Engineer: The target is an Mth938-like domain-containing protein from Sphingomonadaceae: MKDDVFPDGLLLSPVRALAWADAPGVDALTVAALGDLFATESRPEFLLLGTGAGLRQPPRAFVRAVEALGIGVEAMDSRAAARAWGVLRAEDRQIVAALLPL

The starting binder is a nanobody, numbered sequentially along its chain: QVQLVESGGGLVQAGGSLRLSCAASGSISDFEFMGWYRQAPGKQRELVAAIVRGYPIKYADSVKGRFTLSRDNAKNTVYLQMNSLKPEDTAVYYCNVADRDDYWGQGTQVTVSS

Here is the predicted structure of the unmutated complex.
Amino acid sequence: MKDDVFPDGLLLSPVRALAWADAPGVDALTVAALGDLFATESRPEFLLLGTGAGLRQPPRAFVRAVEALGIGVEAMDSRAAARAWGVLRAEDRQIVAALLPL
Amino acid sequence: QVQLVESGGGLVQAGGSLRLSCAASGSISDFEFMGWYRQAPGKQRELVAAIVRGYPIKYADSVKGRFTLSRDNAKNTVYLQMNSLKPEDTAVYYCNVADRDDYWGQGTQVTVSS
Repeated sequence: MKDDVFPDGLLLSPVRALAWADAPGVDALTVAALGDLFATESRPEFLLLGTGAGLRQPPRAFVRAVEALGIGVEAMDSRAAARAWGVLRAEDRQIVAALLPL
Repeated sequence: QVQLVESGGGLVQAGGSLRLSCAASGSISDFEFMGWYRQAPGKQRELVAAIVRGYPIKYADSVKGRFTLSRDNAKNTVYLQMNSLKPEDTAVYYCNVADRDDYWGQGTQVTVSS
């Protein structure tokens, strides 16, 4: 259901879903671009990162910065990330997601 | 291309202090990530302290209250003040700054004797 419905990208947490206004390209991704996504009640296990129509590698600094906050990073294309989000949330996993548009 | 020059390592008795410096060849104010890692023989590299843009400074639990990370943007230098040193702090310490690419120093040995 989410494979063709997020033209601006999405930021997802266990309690909210927000359009990702002005989402950067993968190559320009920074932690600041996520806003307060990590300000959850408990620290998320990891960030599901949807990199758009295909898998693209995020910048090393972005991955290091998220990992320094104690949060893992799993990068995949945005459709795969949206599907993984649904499965993992049905299992009540404490995760967040940032999905770049297709 | 950024080059990093580390200094301040050495041999110190337990309870002592050392200050590590990491001088960058260019501006560090734009980097997303700046920090120190350490690696003891036979162990995996671990994060010690980090500045993540937009966040409070992060410390490994094992060093909180003893180590202080700071930076001087005018001198393009990152510092790690290490107080109350313990033998388990013995390691090679590496400075890392990152943007789109990683930049690493060559490492500086810290040895804490009991």

What does the site look like?

Analyst: The target offers nonpolar helix residues, including Val31, Ala61, Ala65, Ala68 and Leu69, with Arg60 and Arg64 alongside and a loop carrying Asp27, Ala28 and Thr30. All three CDRs and some framework residues meet this surface. Every structure and outcome here is computed, with verdicts resting on a modelled interface score rather than an experiment.

Engineer: The first step changes the binder's Tyr55 to Met, in CDR2. What happens?

Analyst: Predicted binding is about the same, so the starting design remains the current lead. Tyrosine lies against the target's Val31 and Leu69, while methionine reaches only Val31. The binder also loses its Glu32 packing on Thr30, and its Lys58 moves from Leu69 to Ala68. A flexible nonpolar chain seems an adequate stand-in here.

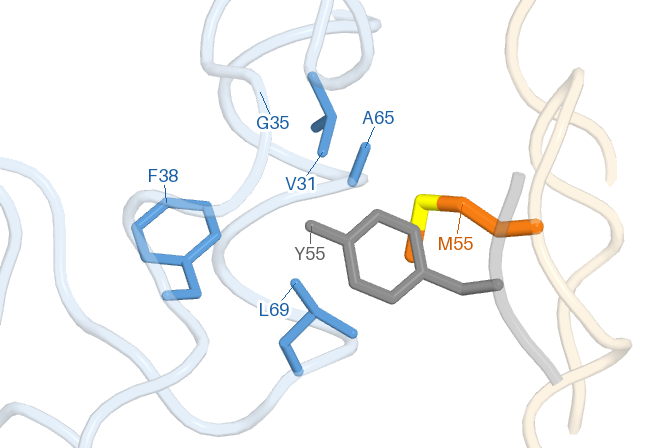
Tyr55 to Met near Val31, Phe38 and Leu69, with the old side chain gray, the new one orange and target residues blue. Each close-up shows one of several predicted models, with close polar atoms joined by dashes; the description keeps to bonds found in a majority of the models.

Engineer: What about Arg100 to Gly, in CDR3?

Analyst: That is a large predicted loss. Arginine forms a salt bridge with the target's Asp27 and hydrogen bonds to its backbone. The glycine variant cannot be placed reliably, so its contacts are unknown. Removing the side chain altogether may leave the loop too flexible.

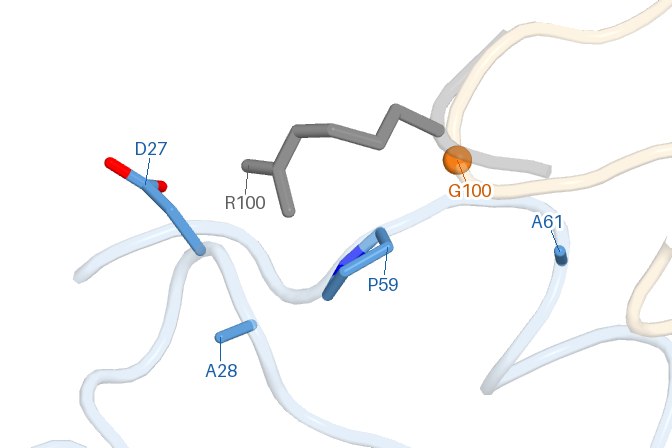
Arg100 to Gly near Asp27 and Ala28, with the variant laid onto the earlier pose.

Engineer: And Val52 to Ile, in CDR2?

Analyst: The score hardly moves, and valine stays. Both branched side chains rest on the target's Ala65, and the extra carbon finds no new partner.

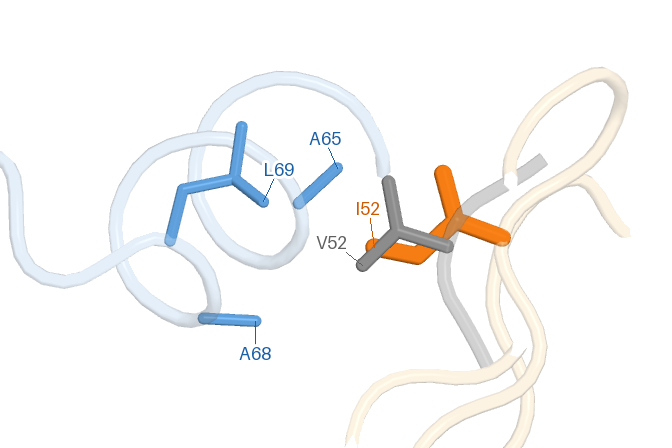
Val52 to Ile beside Ala65, Ala68 and Leu69.

Engineer: How does Asp102 to Gln fare, in CDR3?

Analyst: It is predicted to weaken binding. Aspartate lies against the target's Arg60 and Arg64, forming a salt bridge with the latter. Glutamine makes only a hydrogen bond to Arg64, and the binder's Tyr37 adds another. These neutral partners apparently do not make up for an acid beside two arginines.

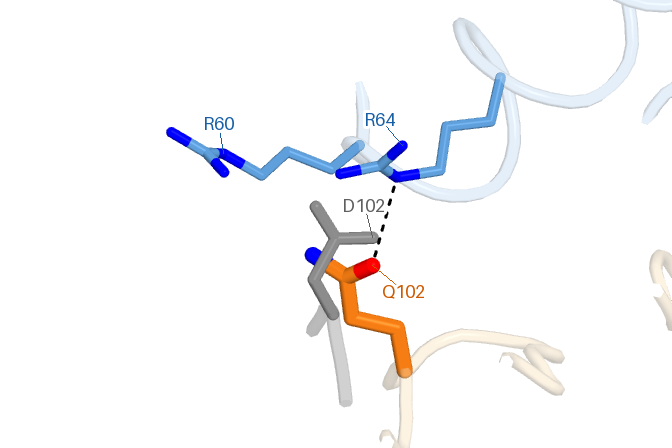
Asp102 to Gln beside Arg60 and Arg64.

Engineer: Suppose we change Val52 to Pro.

Analyst: The variant is inferior by the score. Proline touches the target's Ala65 just as valine does, so the contacts offer no explanation. Its ring restricts the backbone and removes an amide hydrogen, which might disturb CDR2.

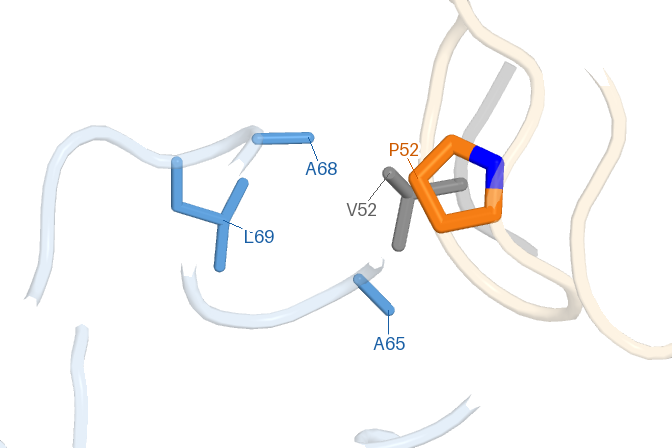
Val52 to Pro beside Ala65, Ala68 and Leu69.

Engineer: What does Lys58 to Gln do, in CDR2?

Analyst: It is expected to enhance affinity, and this design becomes the current lead. Lysine touches the target's Leu69, whereas glutamine lies against both Ala68 and Leu69. The shorter side chain may fit more snugly on this nonpolar end of the helix.

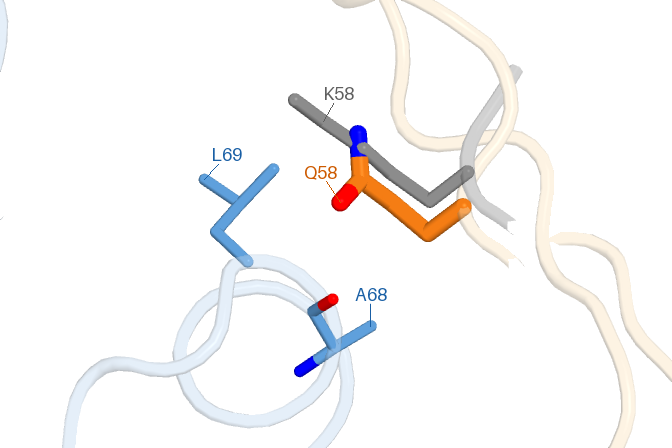
Lys58 to Gln beside Ala68 and Leu69.

Engineer: On that design, what about Ala50 to Gln, also in CDR2?

Analyst: The substitution is computed to be strongly unfavorable, so alanine stays. Its methyl group just grazes the target's Ala68, and the variant has no dependable pose. There is probably too little room for a long polar side chain.

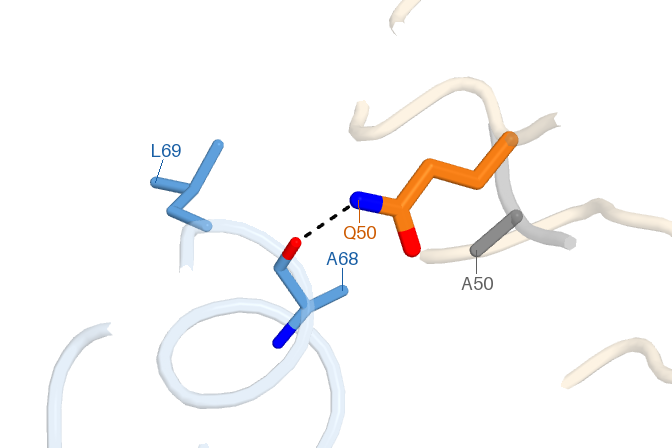
Ala50 to Gln near Ala68 and Leu69.

Engineer: Next come two substitutions in CDR1, Glu32 to Val and Phe33 to Asp.

Analyst: Together they are expected to reduce affinity sharply. In the current lead, Glu32 contacts the target's Thr30 and Val31 and hydrogen bonds to the Val31 backbone, while Phe33 covers Arg64 and Ala65. The variant's placement is too uncertain to interpret. Valine has no side-chain hydrogen bonding group, and aspartate replaces a nonpolar ring with a charge. Either could be responsible.

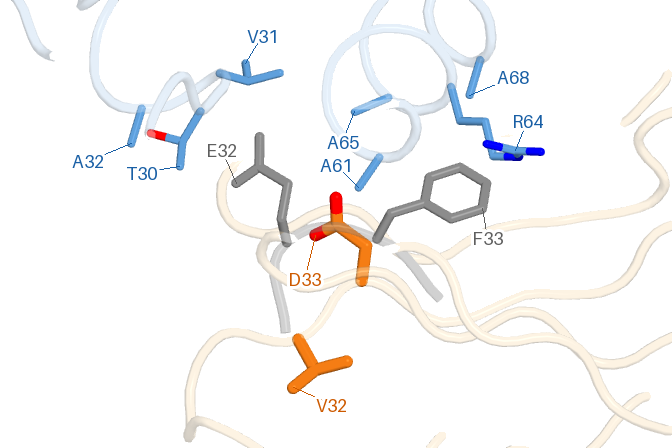
Glu32 to Val and Phe33 to Asp near Thr30, Val31, Arg64 and Ala65, with the variant laid onto the earlier pose.

Engineer: What happens with Asn96 to Tyr, at the base of CDR3?

Analyst: This is a predicted gain, and it joins Gln58 in the current lead. Asparagine only brushes the target's Arg64, but tyrosine packs against it, and an aromatic face suits arginine's flat charged group. The binder's Glu32 also gains a hydrogen bond to the backbone of Ala32, and its Tyr55 reaches Phe38. These additions seem to outweigh losing the binder's Ala98 contact with Ala61 and its Asp102 salt bridge.

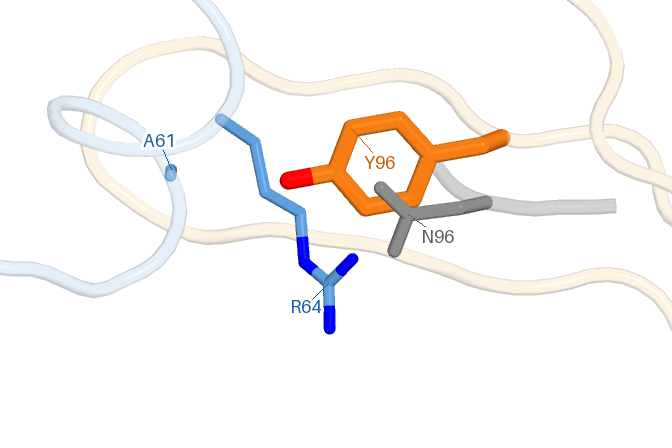
Asn96 to Tyr beside Ala61 and Arg64.

Engineer: Now take Arg100 to Ser.

Analyst: Affinity is expected to stay much the same, and the current lead stands. In this design arginine no longer pairs with the target's Asp27 and simply rests on Ala28. Serine does likewise, while the binder's Asp102 picks up Ala61. The positive charge looks dispensable here.

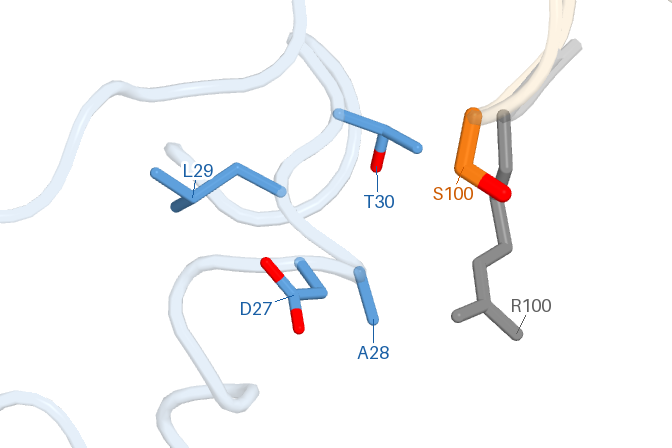
Arg100 to Ser beside Asp27, Ala28 and Thr30.

Engineer: And Arg100 to Gln?

Analyst: It is level by the score, so arginine remains. Glutamine trades the packing on the target's Ala28 for glancing contacts with that residue, Asp27, Thr30, Pro59 and Ala61. The position appears to accept quite different side chains, which suggests glycine's trouble lay in the backbone, although it was tried on an earlier design.

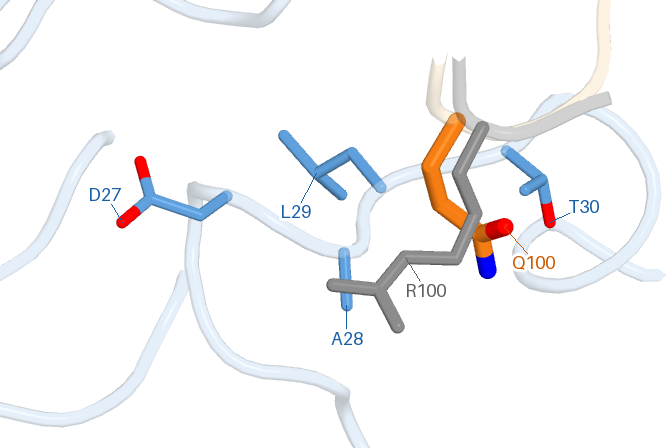
Arg100 to Gln beside Asp27, Ala28 and Thr30.

Engineer: What about Glu32 to Tyr together with Tyr55 to Phe?

Analyst: The pair is predicted to weaken binding greatly. Phe55 keeps tyrosine's contacts with the target's Val31, Phe38 and Leu69. Tyr32 still touches Thr30 and Val31 and adds Ala65, but the hydrogen bonds to the backbone of Val31 and Ala32 vanish. Elsewhere the binder regains its Asp102 salt bridge and loses its Arg100 contact with Ala28. The missing hydrogen bonds are the likeliest cause, since an acid suits the free amides at the start of a helix, but neither substitution is isolated.

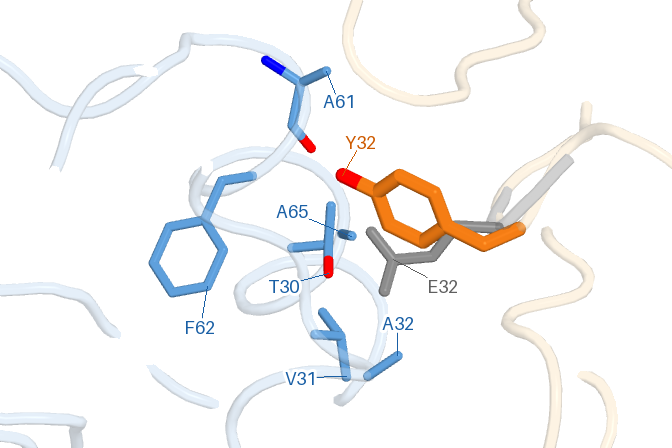
Glu32 to Tyr near Thr30, Val31, Ala32 and Ala65.

Engineer: How about Val52 to Met with Arg100 to Ala?

Analyst: That combination is far inferior by the score. Valine at this stage touches the target's Leu69, and methionine adds Ala65. Ala100 leaves Ala28 and makes a backbone hydrogen bond with Arg60. The binder's Glu32 and Phe33 now meet Ala61, and its Tyr96 hydrogen bonds to Arg64, but Glu32 loses its packing on Thr30 and Val31 and its bond to Val31. Dislodging that anchor may be the cost, though either substitution could cause it.

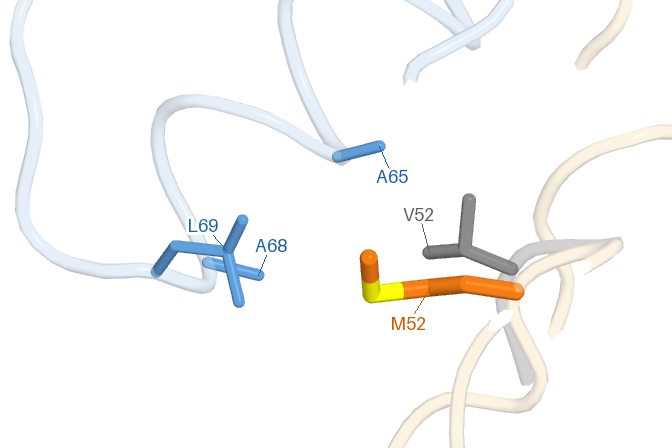
Val52 to Met near Ala65, Ala68 and Leu69, with the old binder laid onto the new pose.

Engineer: What does Tyr55 to Met do on the current lead?

Analyst: This time it is computed to be unfavorable. Methionine holds the target's Val31 and Leu69 but misses Phe38, and the binder shifts. As in the previous step, its Glu32 leaves Thr30 and Val31, Glu32 and Phe33 meet Ala61, and Tyr96 bonds to Arg64. The starting design had no Phe38 contact to lose, which may explain why the same substitution was neutral there.

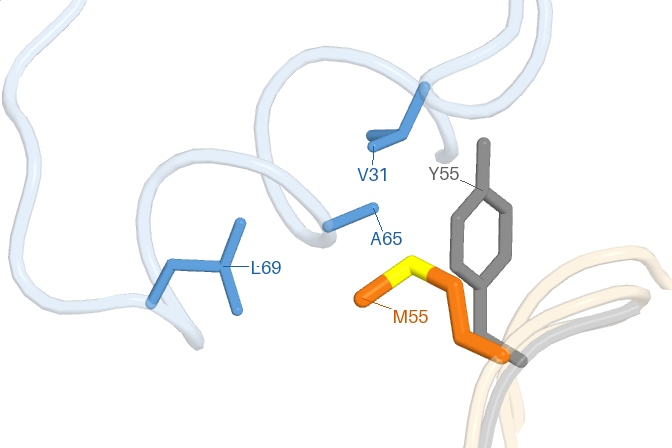
Tyr55 to Met near Val31, Ala65 and Leu69, with the old binder laid onto the new pose.

Engineer: And Gln58 to Arg?

Analyst: No real change in binding is predicted, so glutamine stays. Arginine keeps the contact with the target's Leu69 and adds a hydrogen bond to the Ala68 backbone, but it also approaches the target's Arg43. The new bond and the charge repulsion may cancel.

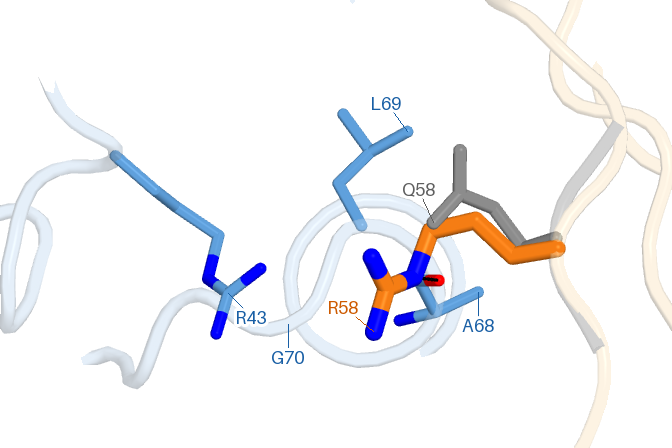
Gln58 to Arg near Arg43, Ala68 and Leu69.

Engineer: What comes of Val52 to Ile with Arg100 to Val?

Analyst: They are predicted to strengthen binding, and both enter the current lead. Isoleucine spans the target's Ala65, Ala68 and Leu69, where valine reached only Leu69. Val100 keeps the Ala28 contact using a compact nonpolar group. Wider coverage of the helix is a plausible reason, but isoleucine alone was neutral on the starting design and Val100 is never tried alone, so neither can take the credit.

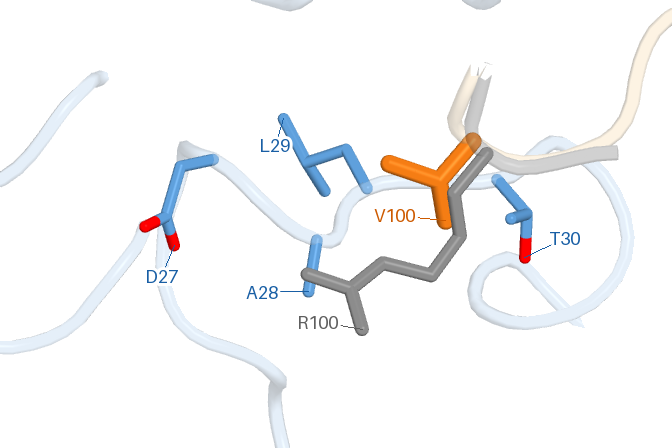
Arg100 to Val beside Asp27, Ala28 and Thr30.

Engineer: And Ser29 to Ala, in CDR1?

Analyst: The effect is computed to be neutral, and serine is kept. Neither residue makes a consistent contact with the target, so the hydroxyl seems to contribute little.

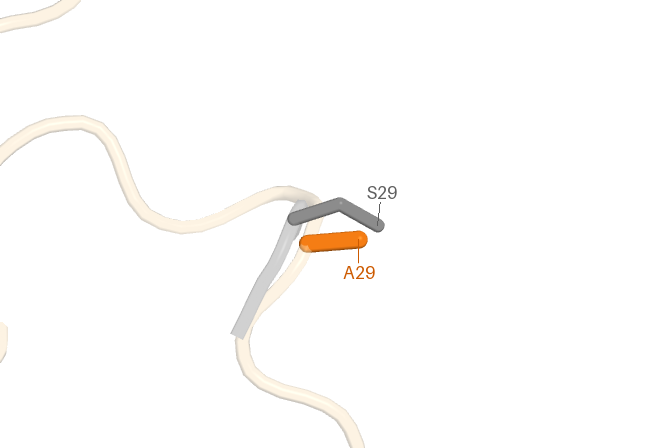
Ser29 to Ala, with no target residue near enough to draw.

Engineer: Which design comes out best overall?

Analyst: The one carrying Val52 to Ile, Lys58 to Gln, Asn96 to Tyr and Arg100 to Val. It is far superior to the start by the score, and its interface is modelled with confidence. Its sequence is: QVQLVESGGGLVQAGGSLRLSCAASGSISDFEFMGWYRQAPGKQRELVAAIIRGYPIQYADSVKGRFTLSRDNAKNTVYLQMNSLKPEDTAVYYCYVADVDDYWGQGTQVTVSS

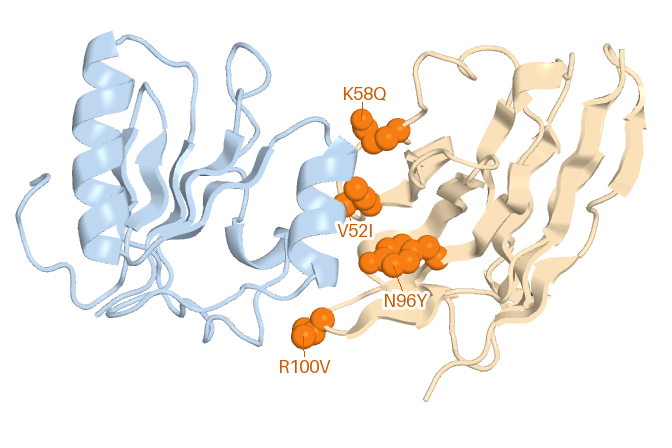
The final complex, with the target pale blue, the binder pale orange and the substituted side chains as orange spheres.

Engineer: So what does this target want from a binder?

Analyst: The predictions favor nonpolar cover for the target's Ala65, Ala68 and Leu69, supplied by the binder's Phe33, Leu47 and Ile52, with a neutral Gln58 at the edge. They favor an aromatic ring at binder position 55 to span Val31, Phe38 and Leu69, and Glu32 to hydrogen bond with the target backbone at Val31 and Ala32. The target's Arg64 is best served by the aromatic Tyr96 and Trp104 plus the acidic Asp102, whose salt bridge is present in the final model. Binder position 100 is more permissive, and a small nonpolar side chain on Ala28 suffices.

The predictions argue against glycine at 100, proline at 52, a long polar residue at 50 and a neutral amide at 102. They also warn against changes that replace or dislodge Glu32, though that evidence always involves other changes too.